Nanobody design against Shewanella FliT

The target is Shewanella FliT, the flagellar biosynthesis chaperone for FliD.

Target sequence, possibly a single domain: MDTNLETTNAKIEDLLNQIEQTAAENDDSDKLVLLLLDSIRERQISIDSMINDAVDDTFAPSLSKQLKLTESFSRRASQIMSHRQNLLNLKRTHQRQVKVYQNIDANR

Starting nanobody (VHH, 114 residues): QVQLVESGGGLVQAEGSLRLSCLVSGDVDYIYRMGWYRQAPGKQREFVARITYFGTTKYADSVRGRFTISKDNSKKTLYLQMGSLQPEDTAVYYCRLRSENTYWGQGTQVTVSS

Computed backbone of the complex, before any changes:
Amino acid sequence: MDTNLETTNAKIEDLLNQIEQTAAENDDSDKLVLLLLDSIRERQISIDSMINDAVDDTFAPSLSKQLKLTESFSRRASQIMSHRQNLLNLKRTHQRQVKVYQNIDANR
Amino acid sequence: QVQLVESGGGLVQAEGSLRLSCLVSGDVDYIYRMGWYRQAPGKQREFVARITYFGTTKYADSVRGRFTISKDNSKKTLYLQMGSLQPEDTAVYYCRLRSENTYWGQGTQVTVSS
């Protein structure tokens, strides 16, 4: 069980690093952000299941470390989303948005 | 160091309402979940409700729909809103905090008269 969670942690860390190094105007970053949010949601469900389903004092020894990572991932994701929202607002004032991203906007 | 102080108990008539509070004081690491338990005279302590770090709740069947657990992280306080109280809800109610360690409050008496 810890192996699956650590694999998920590594995936999220990798996605965060890639997104933080990619200009938000780049259309490829939209796919990375969707993968990030989905992975964070899956991680939260897994950890919450461990907390909710634990019988008595059988919590995993690393749970405190995982909750610390939860705060870190949440903070970094929030910073990414705020930055992208600011850039989206700037794009709206330029009128220039003929690309698929502006019309279809598969997600957010 | 970590202390849990319950308040809000008392005597109330059947069908009445009470709100219990549990204040967490002291330095506690991450709180995995918190909950309420109760013990009537001559009975074993029984689960009432709990809430996880992420806010997921669980209730005993006997209180589902009548009781609501919630928390306020900024005030470090756990709540139990109890409605439609019945004499069978009479008990000492205990707050429980589970981090790496388990902590219990001293309890607060709830008495429901018919």

The site runs from Q44 to E71 of FliT and comprises two helical stretches and the loop between them, A54 to D57. Both chains are numbered sequentially, with no antibody numbering scheme. Every structure here, and every gain or loss in binding, is a computational estimate rather than a measurement. Each mutant is made from and compared with the current lead, initially the starting nanobody.

1. D29→H/Y30→W alters CDR1, where D29 only grazes target S64, while Y30 lies against target L67, K68 and E71 and hydrogen-bonds to E71. Set against the current lead, this mutant is predicted to be a far weaker binder. H29 makes no steady contact. W30 keeps the packing but hydrogen-bonds to target S64 instead, and binder R50, T52 and Y53 each lose a contact. The larger ring may displace CDR2, though the two mutations cannot be separated.

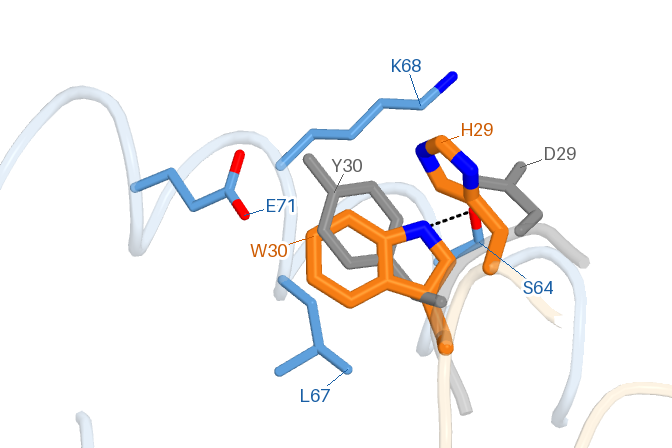
Y30→W and D29→H near target S64, L67, K68 and E71, with old side chains gray, new ones orange and target residues blue. Throughout, dashed lines are the polar contacts of just the one model drawn; only those that persist from model to model count as bonds in the text.

2. Y30→H puts a smaller ring in place of the tyrosine that meets target L67, K68 and E71. With this mutation, the complex is expected to be less stable. H30 keeps the same partners, including the hydrogen bond to target E71, but binder Y53 loses its own bond to that glutamate. A smaller, more polar ring probably covers this patch of helix less well.

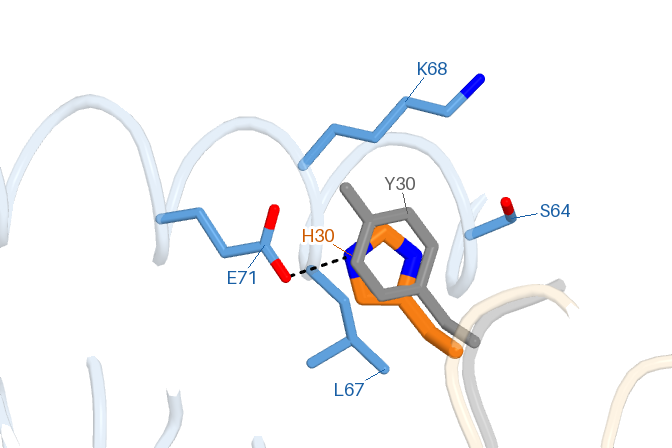
Y30→H beside target S64, L67, K68 and E71.

3. F54→T replaces a CDR2 ring that touches both target helices, at Q44, I47, D48, I51, L67 and T70. FliT is predicted to find this mutant a far looser partner. No reliable bound arrangement emerges. Threonine is probably too short and polar to fill the largely hydrophobic space between the helices.

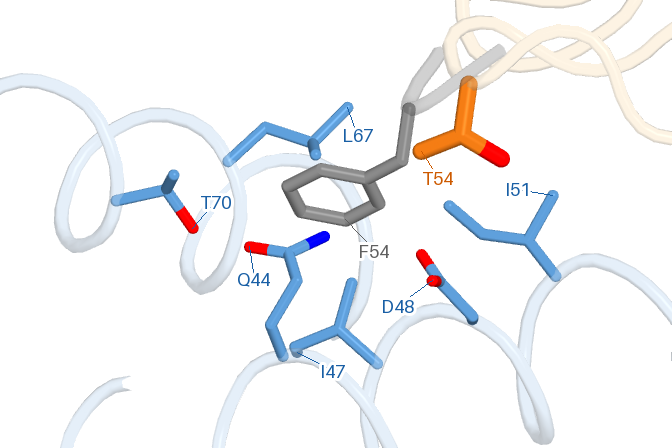
F54→T among target Q44, I47, D48, I51, L67 and T70.

4. R33→F/R98→Y exchanges two arginines for aromatics. R33 in CDR1 hydrogen-bonds to the target backbone at I51 and A54 and touches I51 and F59; R98 in CDR3 rests on target D57 and F59, forming a salt bridge with D57. The pair is computed to be highly detrimental to binding, and the nanobody cannot be placed with confidence. Phenylalanine cannot supply the hydrogen bonds of R33, a plausible cause, although neither mutation is tested alone here.

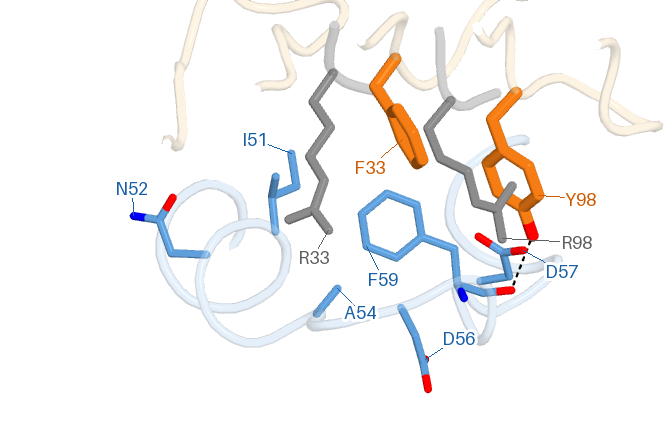
R33→F and R98→Y with target I51, N52, A54, D56, D57 and F59.

5. T56→E changes a CDR2 residue that hydrogen-bonds to target D48. In the prediction, it appears to impair binding severely. The complex is too uncertain to show new contacts. Glutamate replaces a short hydrogen-bond donor with a longer, negative side chain beside an aspartate, so both repulsion and crowding are plausible.

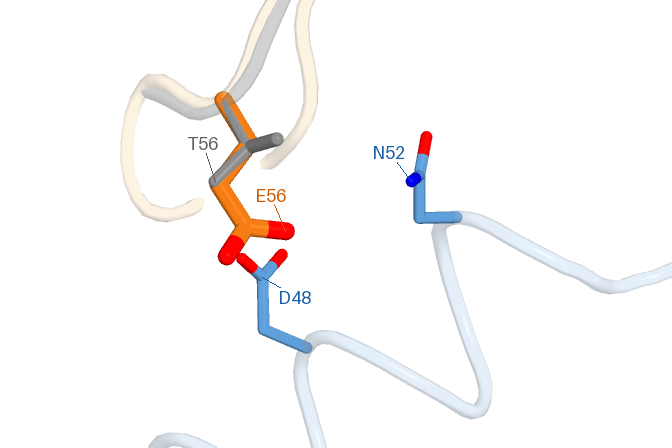
T56→E laid onto the earlier design's pose, beside target D48 and N52.

6. Y30→S/Y32→L/Y53→I removes three tyrosines. Y30 and Y53 both touch target L67 and hydrogen-bond to E71, while Y32 lies against target F59, L63, S64 and L67. The mutant is modelled as a much weaker binder than the current lead, with no well-defined docking position. The smaller side chains probably leave much of the second helix uncovered, but the share of each is unknown.

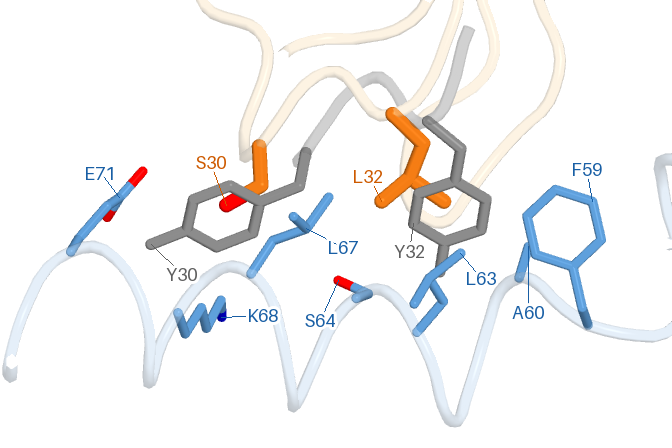
Y32→L and Y30→S with target F59, L63, S64, L67, K68 and E71.

7. Y32→F removes the hydroxyl from a residue that hydrogen-bonds to the backbone of target S64 and contacts F59, L63, S64 and L67. Once the binder acquires it, the complex is expected to be more stable. F32 keeps all of that packing without the hydrogen bond. In such nonpolar surroundings, the bond may not repay the cost of taking a hydroxyl out of water. This mutant becomes the current lead.

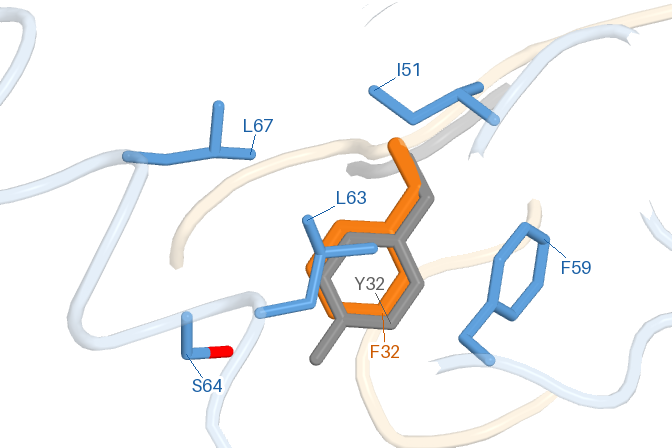
Y32→F among target I51, F59, L63, S64 and L67.

8. D29→R/Y30→I/Y53→G changes D29, which has no steady target contact, Y30, which lies on target L67, K68 and E71, and Y53, which touches target L67. The result is predicted to be a far looser partner for FliT. Its position on the target is unresolved. Losing both rings around target L67 is a likely cause, and glycine may also make CDR2 more flexible.

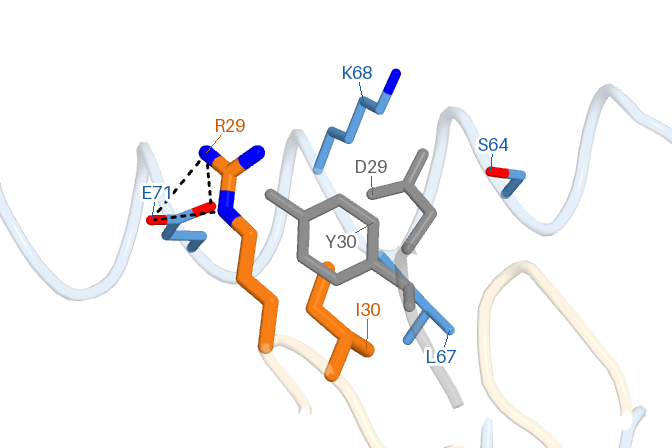
Y30→I and D29→R near target S64, L67, K68 and E71.

9. R50→Y replaces a CDR2 arginine that hydrogen-bonds to both the backbone and the side chain of target N52. Relative to the current lead, it is computed to be detrimental to binding. Y50 rests on N52 and keeps only the side-chain bond. Elsewhere, contacts form with target D56 and A60, while binder F32 and R33 leave target F59 and binder T52 leaves target N52. The gains apparently do not cover the losses.

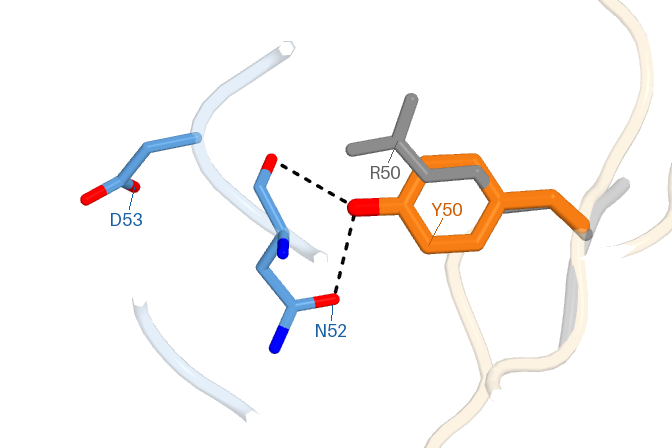
R50→Y beside target N52 and D53.

10. F54→L puts an aliphatic side chain where the ring meets target Q44, I47, D48, L67 and T70. It appears to reduce predicted binding sharply, and no dependable complex results. Together with the threonine mutant, this suggests that hydrophobicity alone is insufficient and that the space between the helices needs the reach and flat face of a ring.

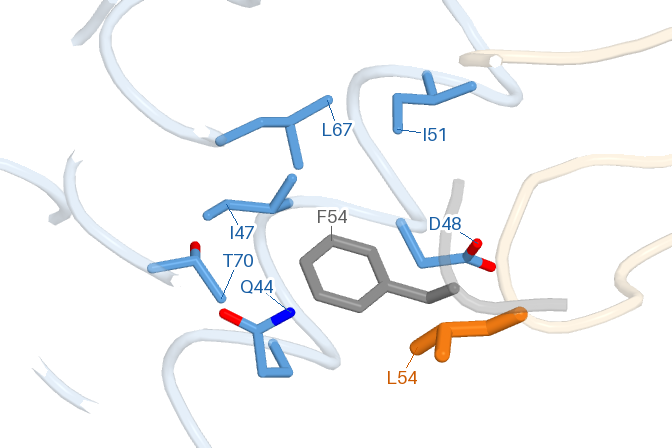
F54→L among target Q44, I47, D48, I51, L67 and T70.

11. T56→H swaps the threonine bonded to target D48 for a histidine. Against the current lead, this mutant is predicted to be a much weaker binder. Its contacts cannot be assigned reliably. Because histidine fares badly without sharing glutamate's negative charge, excess size or loss of the hydroxyl is the likelier common explanation.

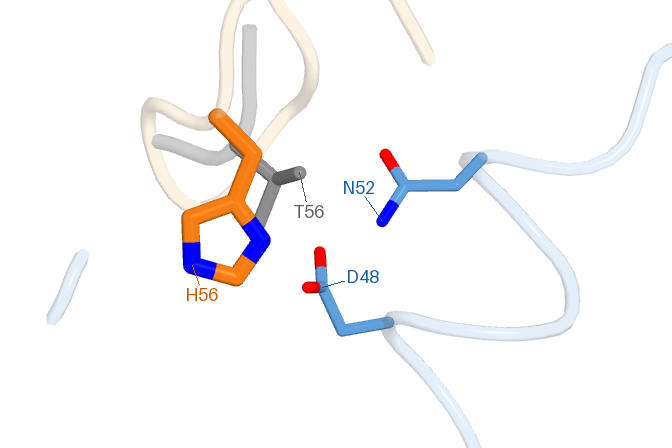
T56→H beside target D48 and N52.

12. R96→K/R98→Y alters CDR3, where R96 forms a salt bridge with target D57, and R98 touches target D57 and F59 and bonds to the D57 backbone. With both mutations, the complex is expected to be more stable. K96 has no steady contact, while Y98 lies against target A54, D57 and L63 and hydrogen-bonds to the D56 backbone. Among other shifts, binder F32 trades target F59 for I51 and A60. Better packing near the loop may outweigh the lost salt bridge, and the result points to R33→F as the likelier problem in mutant 4. Both mutations pass into the current lead.

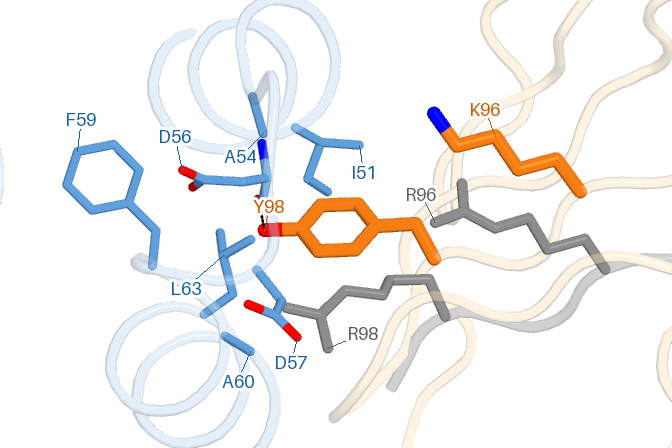
R98→Y and R96→K with target A54, D56, D57, F59 and L63.

13. T52→F/Y53→F/F54→T rewrites the middle of CDR2. T52 hydrogen-bonds to target D48 and touches I51, Y53 meets target L67, and F54 bridges the target helices. FliT is predicted to find this a much looser partner, and no credible binding geometry emerges. F54→T is already damaging alone in an earlier design, and a new ring at position 52 does not seem to compensate.

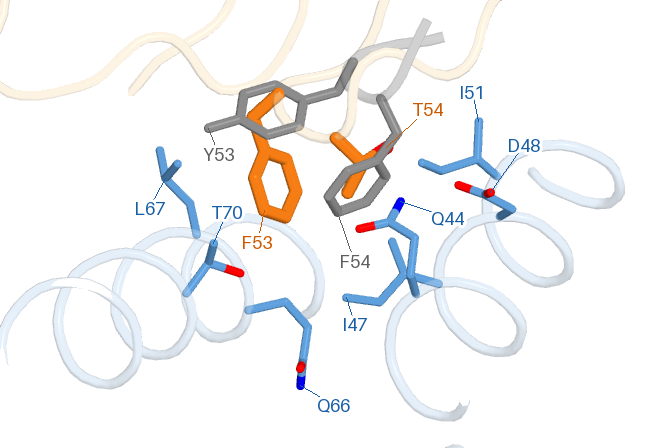
F54→T and Y53→F near target Q44, I47, D48, I51, L67 and T70.

14. Y30→F/T56→S/T102→I touches all three CDRs. Y30 lies along target S64, L67, K68 and E71 and bonds to E71, T56 bonds to target D48, and T102 only brushes target D57. The combination is computed to be beneficial for binding. F30 keeps the packing without the hydrogen bond, S56 bonds to both target D48 and N52, and I102 rests on target D56. Binder R50 also gains packing against target N52. Any of the three mutations could contribute, and all are carried into the current lead.

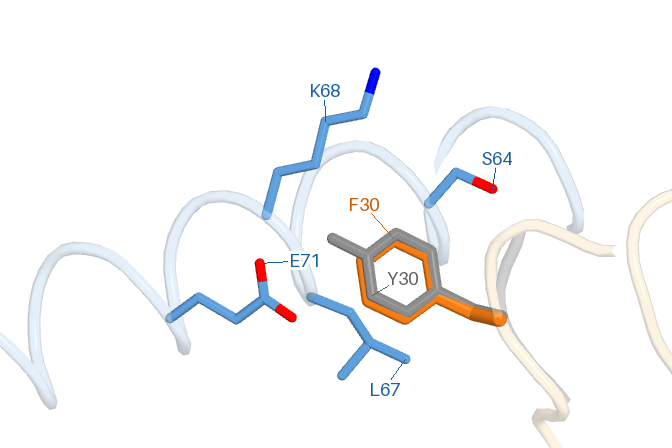
Y30→F beside target S64, L67, K68 and E71.

15. F30→Y/Y53→M/Y98→L changes three rings: F30 on target S64, L67, K68 and E71, Y53 on target L67, and Y98 on target A54, D57 and L63. Together the mutations appear to impair modelled binding greatly. Y30 regains the bond to target E71 but packs only against S64 and L67, and M53 touches target I51 and L67. L98 retains only target D57, and binder F54 loses target L67. Thinner packing at several points is the likely cause.

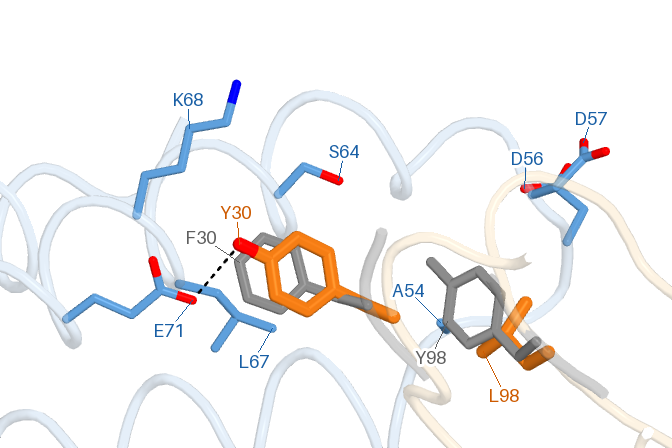
F30→Y and Y98→L with target A54, D56, D57, S64, L67, K68 and E71.

16. I102→P replaces the CDR3 residue resting on target D56. Compared with the current lead, the mutant is predicted to bind far more weakly. P102 touches target D57 instead, and binder E100 gains target F59, but binder F32 loses target I51 and A60, and binder Y98 loses target L63. Proline's constrained backbone may reshape CDR3 and disturb packing well beyond its own position.

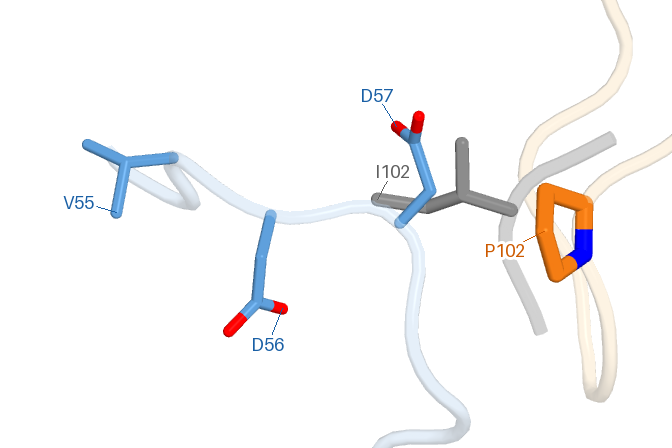
I102→P beside target V55, D56 and D57.

17. R33→F/F54→L changes the arginine that now bonds to the target backbone at I51, N52 and A54, along with the ring that spans the two helices. The complex is expected to be far less stable, and its structure is left uncertain. F54→L could account for this by itself, so the added cost of losing R33 cannot be judged.

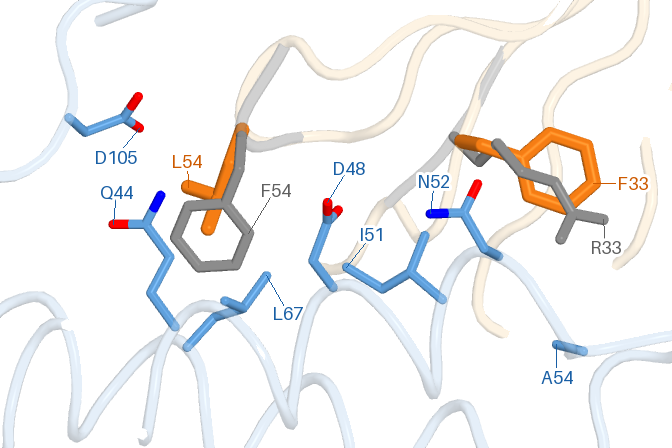
F54→L and R33→F laid onto the earlier design's pose, near target Q44, D48, I51, N52, A54 and L67.

18. Y98→R restores arginine where tyrosine contacts target A54, D57 and L63. FliT is predicted to find this mutant a looser partner. R98 bonds to the backbone of target D56 and touches F59, and binder E100 bonds to target S64, but binder F32, R50 and T52 each lose packing on the first helix. This single mutation supports a contribution from tyrosine in mutant 12: despite the acidic loop nearby, a ring seems more useful here than a positive charge.

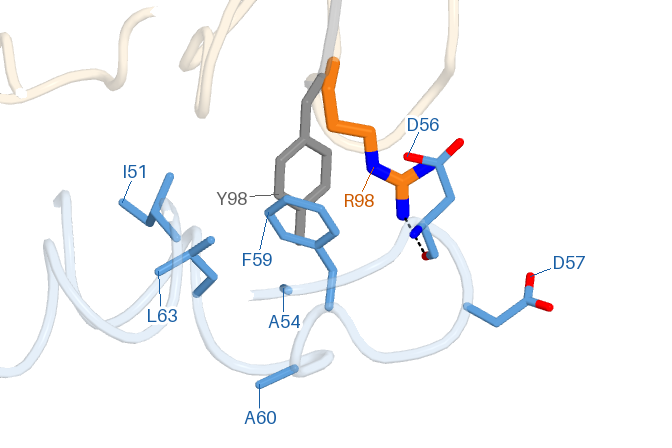
Y98→R with target I51, A54, D56, D57, F59, A60 and L63.

The best design overall is mutant 14, which carries Y30→F/Y32→F/T56→S/R96→K/R98→Y/T102→I. It is predicted to bind far better than the starting nanobody, and its interface is modelled with confidence.

Final sequence: QVQLVESGGGLVQAEGSLRLSCLVSGDVDFIFRMGWYRQAPGKQREFVARITYFGSTKYADSVRGRFTISKDNSKKTLYLQMGSLQPEDTAVYYCKLYSENIYWGQGTQVTVSS

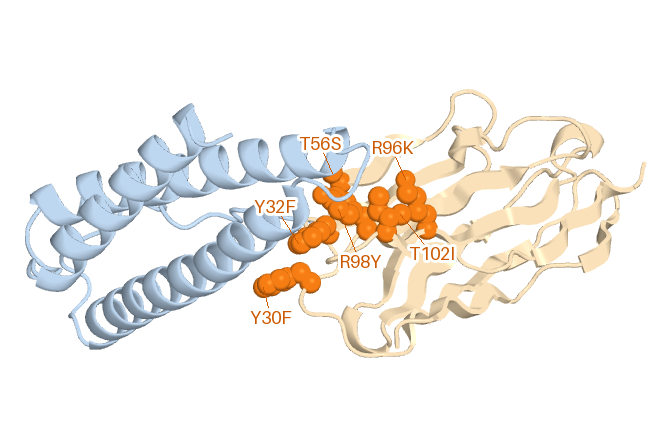
The whole final complex, with the target pale blue, the binder pale orange and the side chains that differ from the start as orange spheres.

The predictions favor a binder that covers the hydrophobic surface around target I47, I51, L63 and L67 with aromatic rings. Binder F54 bridges the helices, F30, F32 and Y53 gather around target L67, and Y98 reaches from the target loop to L63. Phenylalanine is preferred to tyrosine at binder position 32, and tyrosine to arginine at 98. Binder F30, S56, K96 and I102 belong to the best design, but each arrives with other mutations, so its own benefit is unproven.

Along the first helix, the favored designs supply hydrogen-bond donors. Binder R33 and R50 reach the target backbone between I51 and A54, and small hydroxyl side chains at binder positions 52 and 56 meet target D48. Hydrogen bonds to target E71 and salt bridges to target D57 appear dispensable.

On the binder, the predictions argue against threonine or leucine at 54, bulky or acidic residues at 56, histidine at 30, tyrosine at 50 and proline at 102. Tryptophan at 30, phenylalanine at 33 and the removal of several interface rings at once also look best avoided, although that evidence comes only from combined mutations.